# An antibody Fv against PTS sugar transporter subunit IIB

The target was subunit IIB of a PTS sugar transporter from Coriobacteriales, a component of the bacterial system that phosphorylates sugars as it imports them. The site spanned a glycine-rich loop, the helix after it, a strand leading into a short helix, and a further loop.

Target sequence: MANKRVIIACGNGVATSTVVAAKVKDYCAANGVSIDVTQCRMIELHDKADDYDLVVTTGKFSDPDIKTPCIMAISLLTGINEEPTLQKIVAALQD

Starting Fv: VH: QVQLQQSGAEVMKPGASVKISCKGTGYSFTYASFEWVKQRPGHGLERIGEIIPGADFTNYNEKFRGKATFTADKSSKTAYMQLSSLTSEDSAVYYCARNTGEGASMAYWGQGTSVTVSS VL: DVLMTQTPLSLPVSLGDQASISCRSSQSLVNSNGITYLEWYLQKPGQSPKLLIYKVSNRASGVPDRFSGSGSGTDFTLKISRVEAEDLGVYYCFQESVYGATFGGGTKLEIK

Co-folded model of the target and the binder:
Amino acid sequence: MANKRVIIACGNGVATSTVVAAKVKDYCAANGVSIDVTQCRMIELHDKADDYDLVVTTGKFSDPDIKTPCIMAISLLTGINEEPTLQKIVAALQD
Amino acid sequence: QVQLQQSGAEVMKPGASVKISCKGTGYSFTYASFEWVKQRPGHGLERIGEIIPGADFTNYNEKFRGKATFTADKSSKTAYMQLSSLTSEDSAVYYCARNTGEGASMAYWGQGTSVTVSS
Amino acid sequence: DVLMTQTPLSLPVSLGDQASISCRSSQSLVNSNGITYLEWYLQKPGQSPKLLIYKVSNRASGVPDRFSGSGSGTDFTLKISRVEAEDLGVYYCFQESVYGATFGGGTKLEIK
């Protein structure tokens, strides 16, 4: 069974997405989902997103040309009320 | 053609606040950032942080958290930076810049706005 | 945090010389996507900085081919094959990585 591929974008700097990536990867592993995580800039998502199974962002992202589901995960950057967001991410990957 | 036009020079007193504008034209990337950069006379460049108006996202270099506040007006394609509680260390030229989808962080630069804090 | 160290601080040259500017980081700058966001900027006297090189070695639009960037990991170099008068000014490297976004301290390219 191939790992699910997740792309994570936090603004146009890659530094903040490392915290989000660690939280997503750890929570997915704890729920039996193995993932490969890639970090990018939000401006890069248009060209990259459909190569992945899930897009996770910390800012609003809407692009009608992108078919890959996107979850806005600002809670993982702030640390406030993270569990519902993490549950959505696991659910999106278990299809 | 991308152009970034910044507001004019400001002379301010210590303790005041100042708001600098940066208007972008010829630019169509929804998730491009407005980057803000500080240059004190005789010093190098410091990145202050970014705002992505299309994403309702801001991020600050920790050194400038509480000093700088970013806002934007999406309809006028204008970004703003407010500097609060001005001191002489805030006397600098401030630049705005924008990234592109090709991977450059600051491909287009405004002309700079000089802020002088006089005692 | 990443410390970006540029050398030399000042580089006196004669027109037509080759020039070489070094930028070293305290940590590897390779991102999880395999991309290194290492950039070079030139600021001529009285002007805004201008992008020269992005992603280590890609020349920005309108930048002459006498400019080249190279390097990997922690060591990066900007070379100018034949310095012209319009090349004089201060050169900055810039990095963006999981450690944040920082400029090097600058290298002044000036006439001997």
């Amino acid at each position: 069974m191939a790992n699910k591929r997740v792309i994570i974008a936090c603004g146009n700097g890659v530094a903040t997405s490392t915290v989000v990536a660690a939280k997503v990867k750890d929570y997915c592993a704890a729920n039996g989902v193995s993932i490969d995580v890639t970090q990018c800039r939000m401006i890069e998502l248009h060209d990259k997103a459909d190569d992945y199974d899930l897009v996770v962002t910390t800012g609003k992202f809407s692009d009608p040309d992108i078919k890959t589901p996107c979850i806005m995960a600002i809670s993982l950057l702030t640390g406030i009320n993270e569990e519902p967001t993490l549950q959505k991410i696991v659910a999106a990957l278990q299809d | 053609q991308v152009q970034l036009q910044q507001s004019g020079a400001e002379v301010m007193k210590p303790g005041a606040s100042v708001k600098i504008s940066c208007k972008g034209t010829g630019y169509s990337f929804t998730y491009a950032s407005f980057e803000w950069v500080k240059q004190r006379p005789g010093h190098g460049l410091e990145r202050i942080g970014e705002i992505i108006p299309g994403a309702d996202f801001t991020n600050y270099n920790e050194k400038f958290r509480g000093k700088a506040t970013f806002t934007a007006d999406k309809s006028s394609k204008t970004a703003y930076m407010q500097l609060s509680s001005l001191t002489s260390e805030d006397s600098a030229v401030y630049y705005c810049a924008r990234n592109t989808g090709e991977g450059a962080s600051m491909a287009y630069w405004g002309q700079g706005t000089s802020v002088t804090v006089s005692s | 945090d990443v410390l970006m160290t540029q050398t030399p601080l000042s580089l006196p040259v004669s027109l037509g010389d080759q020039a070489s500017i070094s930028c070293r980081s305290s940590q590897s700058l390779v991102n999880s996507n395999g991309i290194t966001y290492l950039e070079w900027y030139l600021q001529k006297p009285g002007q805004s900085p201008k992008l020269l090189i992005y992603k280590v070695s890609n020349r920005a639009s309108g930048v002459p081919d006498r400019f080249s960037g190279s390097g990997s990991g922690t060591d990066f170099t900007l070379k100018i094959s034949r310095v012209e008068a319009e090349d004089l000014g201060v050169y900055y490297c810039f990095q963006e990585s999981v450690y944040g976004a920082t400029f090097g301290g600058g290298t002044k390219l000036e006439i001997k």

All structures and binding outcomes were computed, with no experiment behind them. Numbering runs sequentially along each chain. Binder residues carry VH or VL, and unprefixed residues belong to the target. Each design was made from, and compared with, the best so far, called the working design.

## CDR-H1, CDR-H2 and the light-chain loops

The first design combined VH p.Tyr31Gly, VH p.Gly101Asn and VL p.Tyr99Gln. VH Tyr31 had packed against Met42 and Phe61 and hydrogen-bonded with Asn12 and Ser62, while VH Gly101 grazed Ile43 and VL Tyr99 grazed Ala15. Predicted binding was greatly reduced. No reliable complex emerged, and this design alone could not single out a cause.

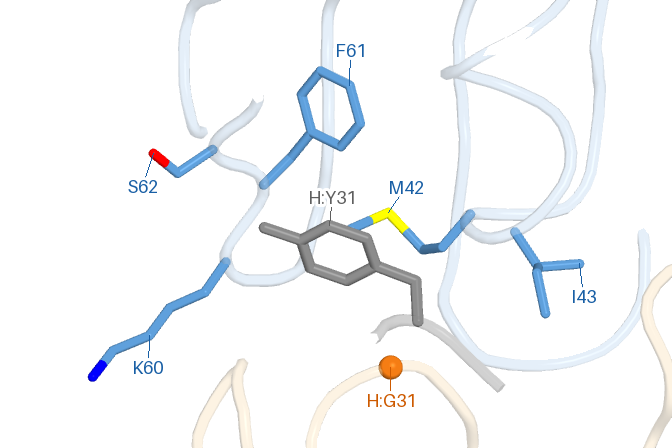
VH p.Tyr31Gly near Met42, Phe61 and Ser62, with the old side chain gray, the new one orange and target residues blue. Throughout, dashed lines are the polar contacts of just the one model drawn; a bond that most other predictions lack is treated as absent in the text.

Next came VH p.Phe57Asp, VL p.Ile35Val and VL p.Val98Leu. VH Phe57 had rested on Cys10, Gly11 and Thr58, VL Val98 on Thr18, and VL Ile35 on nothing consistently. The predicted effect was strongly negative, with no dependable placement. Putting a charge where a ring had lain may have been costly, but that edit was not isolated.

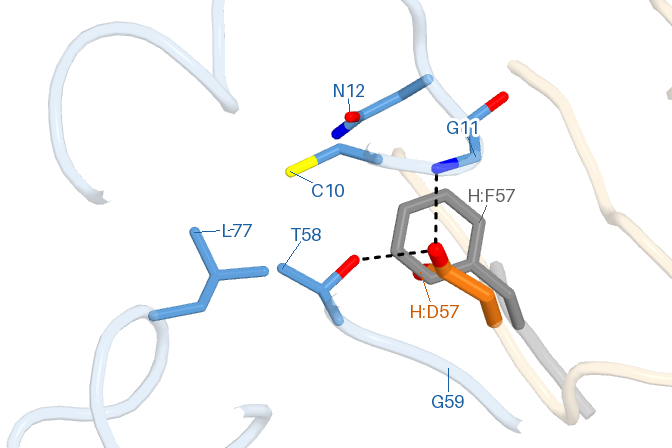
VH p.Phe57Asp beside Cys10, Gly11 and Thr58.

VH p.Tyr31Gly was then made alone, removing the side chain that lay on Met42 and Phe61 and reached the Ser62 backbone. Predicted binding was sharply reduced. The binding mode became uncertain, so this edit was enough to account for the first result. Tyrosine probably suited the spot by offering both a nonpolar ring and a hydrogen-bonding tip.

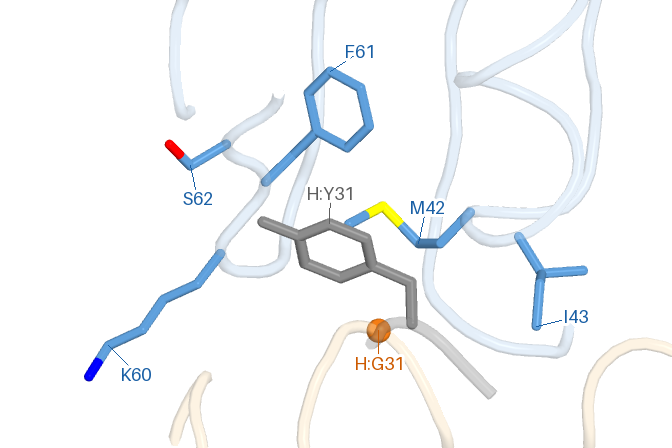
VH p.Tyr31Gly with Met42, Phe61 and Ser62.

VL p.Asn33Asp changed a residue that hydrogen-bonded to the Gln39 backbone. Its predicted effect was large and negative, leaving no trustworthy arrangement. Aspartate resembles asparagine in shape, but its charge and lack of a side-chain donor may have fitted this strand poorly.

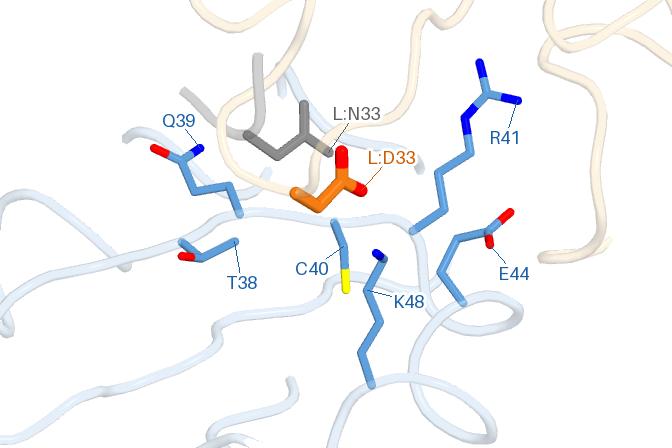
VL p.Asn33Asp near Thr38, Gln39 and Glu44.

## Around Asn12 and the Gln39 to Ile43 segment

VH p.Ala32Val enlarged a residue that lightly touched Asn12 and Ile43. Predicted binding was improved, and this became the working design. The valine only brushed Ile43; elsewhere, VL Glu96 gained packing on Asn12 and VH Ile52 lost it on Gly11. A subtle reseating of the loops was plausible, though the contacts gave no clear explanation.

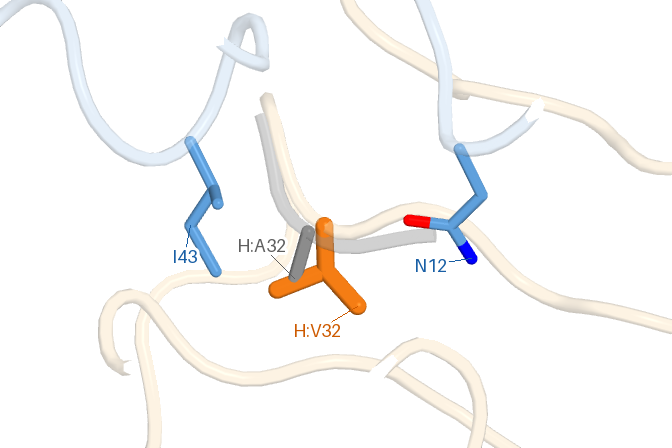
VH p.Ala32Val beside Asn12 and Ile43.

The following design joined VH p.Ser28Thr, VH p.Ala55Ser and VL p.Val98Tyr. VH Ser28 had no stable contact, and VL Val98 now just reached Ala15. VH Ala55 sat against Met42 and Gly59, pairing its backbone with that of Lys60. Together the edits had a strongly negative predicted effect. With no convincing complex, added polarity beside Met42 and added bulk near Ala15 both remained possible causes.

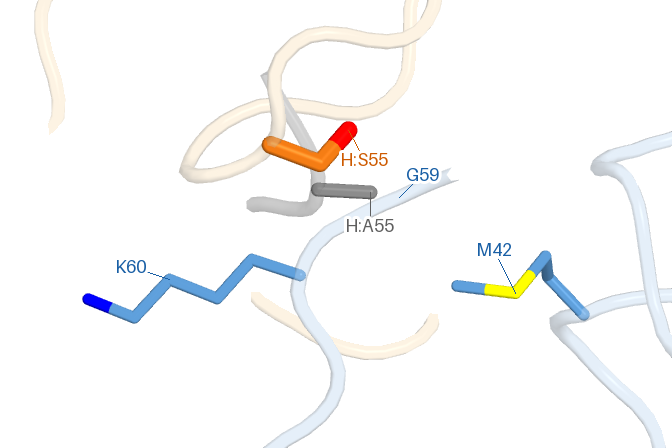
VH p.Ala55Ser among Met42, Gly59 and Lys60.

VH p.Gly103Lys added a side chain where the binder's backbone hydrogen-bonded to Arg41. Predicted binding was greatly reduced. That bond survived, and VH Ile52 even regained Gly11, so the contacts did not explain the loss. Charge repulsion from Arg41 or strain in the loop could have contributed.

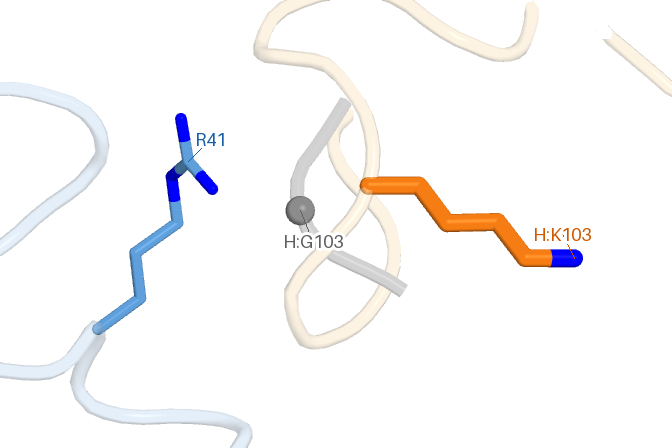
VH p.Gly103Lys next to Arg41.

In VL p.Ser32Arg, the original serine had hydrogen-bonded to Gln39. The predicted effect was heavily negative, and the Fv found no well-defined position. A long, charged side chain probably could not reproduce that short-range bond.

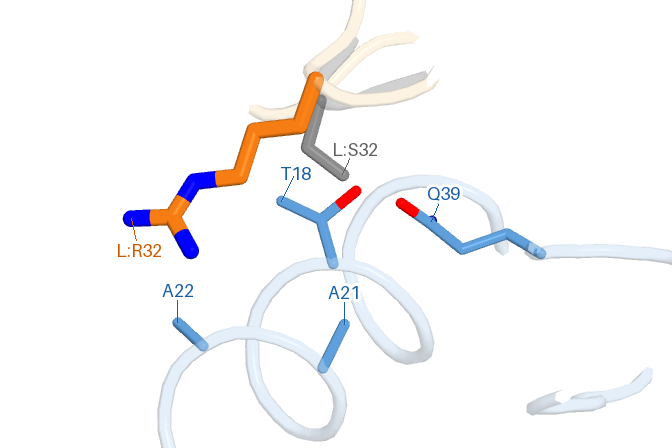
VL p.Ser32Arg near Thr18, Ala21 and Gln39.

VH p.Ile52Phe replaced a branched side chain that leaned on Met42. Predicted binding was much reduced. No credible complex was obtained, suggesting that the space was too tight for a ring, however well nonpolar groups suit methionine.

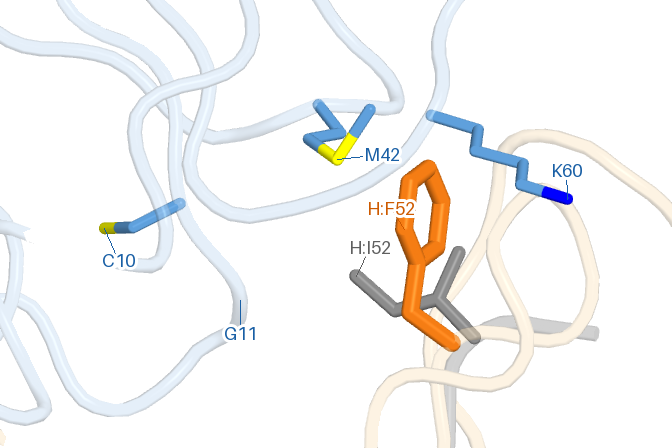
VH p.Ile52Phe near Gly11 and Met42, with the variant laid onto the earlier design's pose.

VH p.Gly103Leu revisited the glycine whose backbone bonded to Arg41. The predicted effect was strongly negative, and the placement was uncertain. Since uncharged leucine suffered as lysine had, the likelier shared problem was bulk, or the loss of a backbone shape that glycine adopts easily.

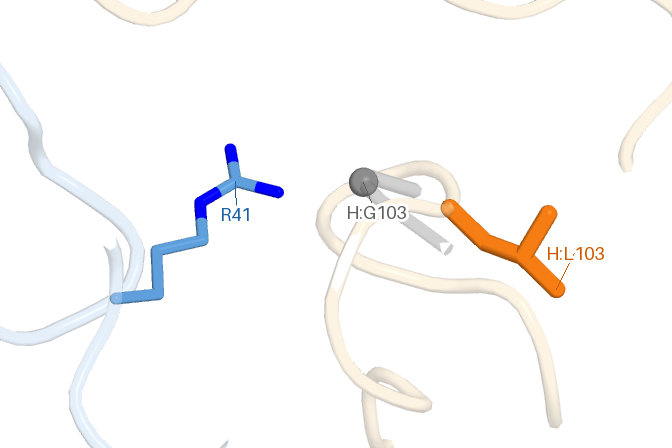
VH p.Gly103Leu beside Arg41, with the variant laid onto the earlier design's pose.

## CDR-H3, CDR-L1 and their neighbours

VH p.Gly101Pro altered a residue that skimmed Ile43 and Glu44. Here the predicted effect was positive, and the edit joined the working design. The proline packed against Ile43, probably supplying nonpolar surface while also stiffening CDR-H3.

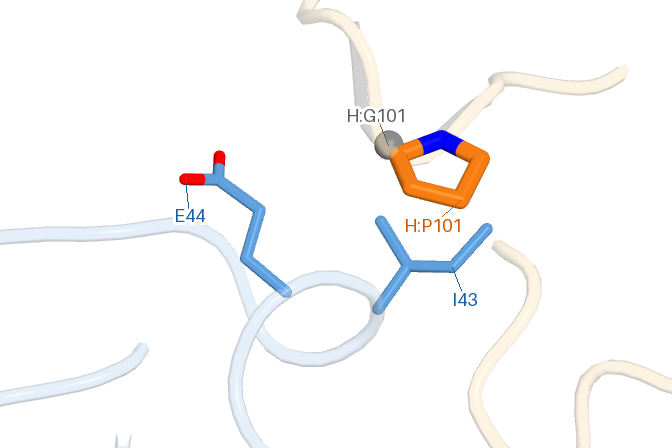
VH p.Gly101Pro with Ile43 and Glu44.

VH p.Tyr31Thr, VH p.Ser105Pro and VL p.Tyr99Leu came together. VH Tyr31 had engaged Met42, Phe61 and Ser62, VH Ser105 had hydrogen-bonded to Arg41 and, through its backbone, to Asn12, and VL Tyr99 had grazed Ala15. Predicted binding was severely reduced, without a reliable docked structure. Threonine lacks tyrosine's reach and proline lacks both a hydroxyl and a backbone NH, so either could have been responsible.

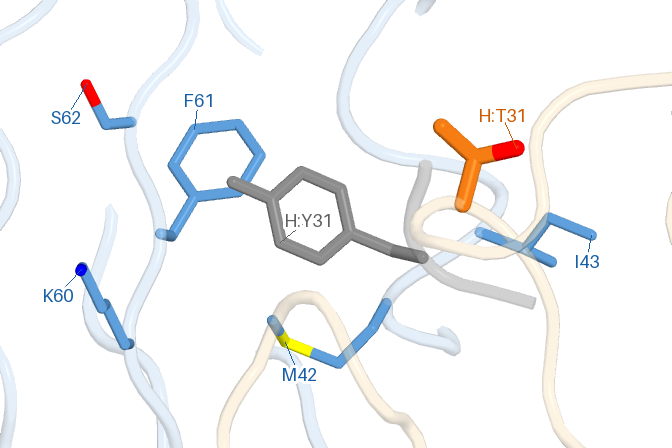
VH p.Tyr31Thr near Met42, Phe61 and Ser62, with the variant laid onto the earlier design's pose.

Another design carried VH p.Phe29Tyr, VH p.Ile52Val and VL p.Asn33Tyr. The old residues had touched Ile43, Met42 and Gln39, respectively. Predicted binding was improved, and all three edits were carried forward. VH Tyr29 stayed on Ile43, while VH Val52 only brushed Gly11. VL Tyr33 spread over Thr18, Ala21 and Val37 and made a backbone-to-backbone bond with Gln39. In addition, VL Asn31 bonded to Gln39 and VL Glu96 packed on Val14. Covering the patch between helix and strand was a plausible benefit, but no edit could be credited individually.

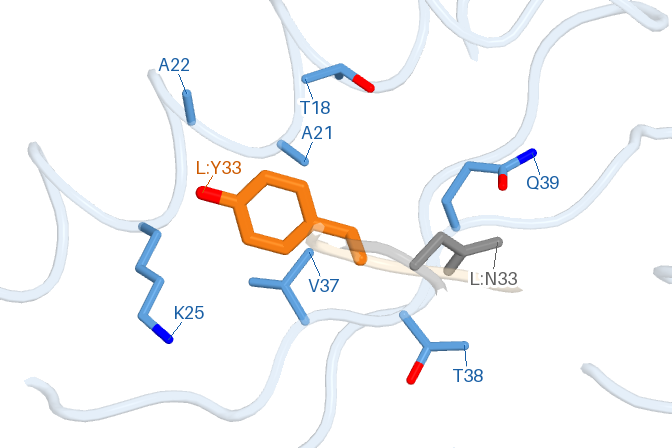
VL p.Asn33Tyr with Thr18, Ala21, Val37 and Gln39.

## Val14, Arg41 and the Gly11 loop

VL p.Tyr37Ala shortened a residue that lay against Val14 and Arg41. A large negative effect was predicted. Alanine scarcely reached either, and VL Tyr33 traded its backbone bond with Gln39 for packing. The ring had probably both filled this space and helped position CDR-L1.

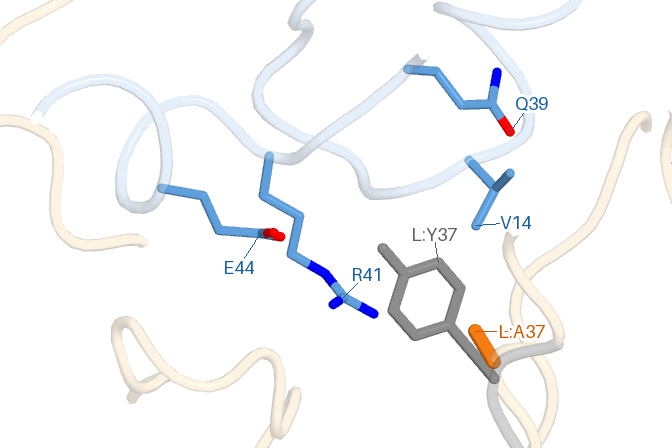
VL p.Tyr37Ala beside Val14 and Arg41.

The next edits were VH p.Ser33Gln, VH p.Phe57Gln and VH p.Gly103Tyr. VH Ser33 had grazed Gly11 and Asn12, VH Phe57 had packed on Gly11, and VH Gly103 had bonded to Arg41. Predicted binding was greatly reduced. VH Gln57 formed hydrogen bonds with Gly11, Asn12 and Thr58, but the other two new residues made no lasting contact. VH Glu35 and VH Glu50 lost bonds to Asn12, and VH Lys74 approached the like-charged Lys60. The new bonds apparently could not offset this disruption.

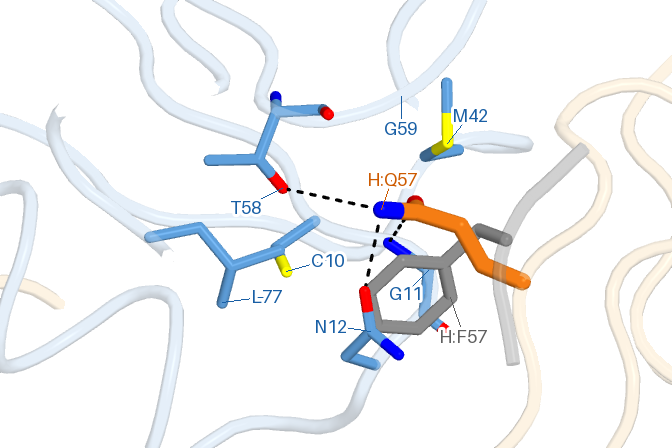
VH p.Phe57Gln among Gly11, Asn12 and Thr58.

VH p.Gly103Trp, VH p.Ala104Tyr and VL p.Glu96Phe introduced three aromatics. VH Gly103 had bonded to Arg41, VH Ala104 had brushed it, and VL Glu96 had lain along Asn12, Gly13 and Val14. The predicted effect was strongly negative. The Fv docked differently: VH Tyr104 met Met72, Ala73 and Ile74, VL Phe96 met Lys60, Phe61 and Met72, and VH Trp103 had no steady partner. The original interface likely had no room for the combined bulk.

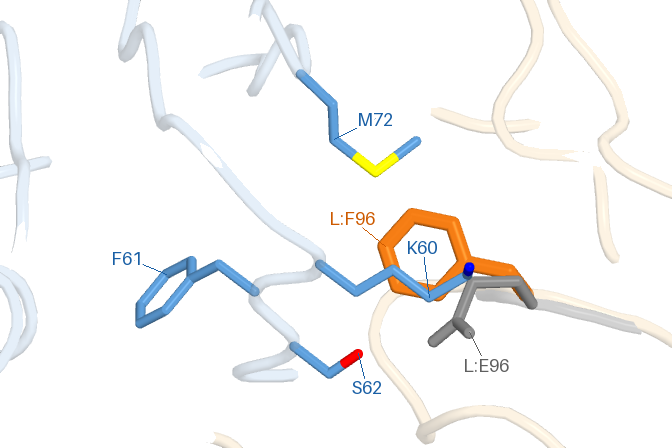
VL p.Glu96Phe with Lys60, Phe61 and Met72, with the two binders superimposed.

VH p.Ser33Asp placed a carboxylate where serine had lightly touched Gly11 and Asn12. Predicted binding was essentially unchanged, and the working design was kept. The aspartate packed on Asn12 and bonded to its backbone, while VH Ala55 lost Met42 and VL Glu96 lost Val14. Gains and losses seemed to cancel.

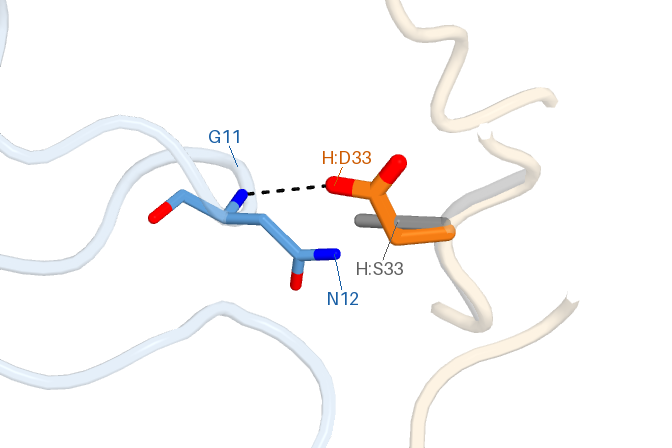
VH p.Ser33Asp next to Gly11 and Asn12.

## What the target wants from a binder

The best design overall carried VH p.Phe29Tyr, VH p.Ala32Val, VH p.Ile52Val, VH p.Gly101Pro and VL p.Asn33Tyr. Its interface was confidently modelled, and predicted binding was greatly improved over the start.

Final Fv: VH: QVQLQQSGAEVMKPGASVKISCKGTGYSYTYVSFEWVKQRPGHGLERIGEIVPGADFTNYNEKFRGKATFTADKSSKTAYMQLSSLTSEDSAVYYCARNTPEGASMAYWGQGTSVTVSS VL: DVLMTQTPLSLPVSLGDQASISCRSSQSLVNSYGITYLEWYLQKPGQSPKLLIYKVSNRASGVPDRFSGSGSGTDFTLKISRVEAEDLGVYYCFQESVYGATFGGGTKLEIK

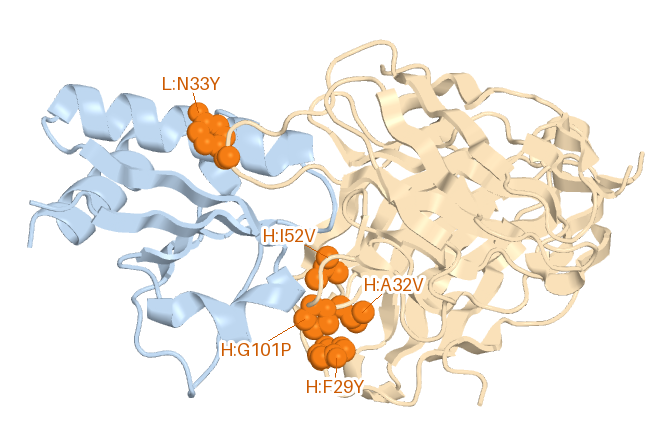
The final complex, with the target pale blue, the binder pale orange and side chains that differ from the start as orange spheres.

The predictions favored a polar centre ringed by nonpolar packing. Asn12 took hydrogen bonds from VH Glu35, VH Glu50, VH Asn99 and VH Ser105. Arg41 was held by VH Ser105 and the backbone of VH Gly103, and Lys60 by the VH Ala55 backbone and a salt bridge with VH Asp56. These roles came mainly from the modelled contacts, as few were probed singly.

Around that centre, the predictions favored aromatics at VH Tyr31, against Met42 and Phe61, and at VL Tyr37, against Val14 and Arg41. Ile43 suited the compact nonpolar VH Val32 and VH Pro101, alongside VH Tyr29. The Gln39 strand and adjacent helix suited a small polar VL Ser32 and, on evidence from a combined design, the broad ring of VL Tyr33.

The predictions disfavored stripping the rings from VH Tyr31 or VL Tyr37, adding a bulky side chain at VH position 103, and putting phenylalanine at VH position 52. Near Gln39, arginine at VL position 32 and aspartate at VL position 33 were also best avoided. New hydrogen bonds brought no predicted gain when established contacts were lost alongside them.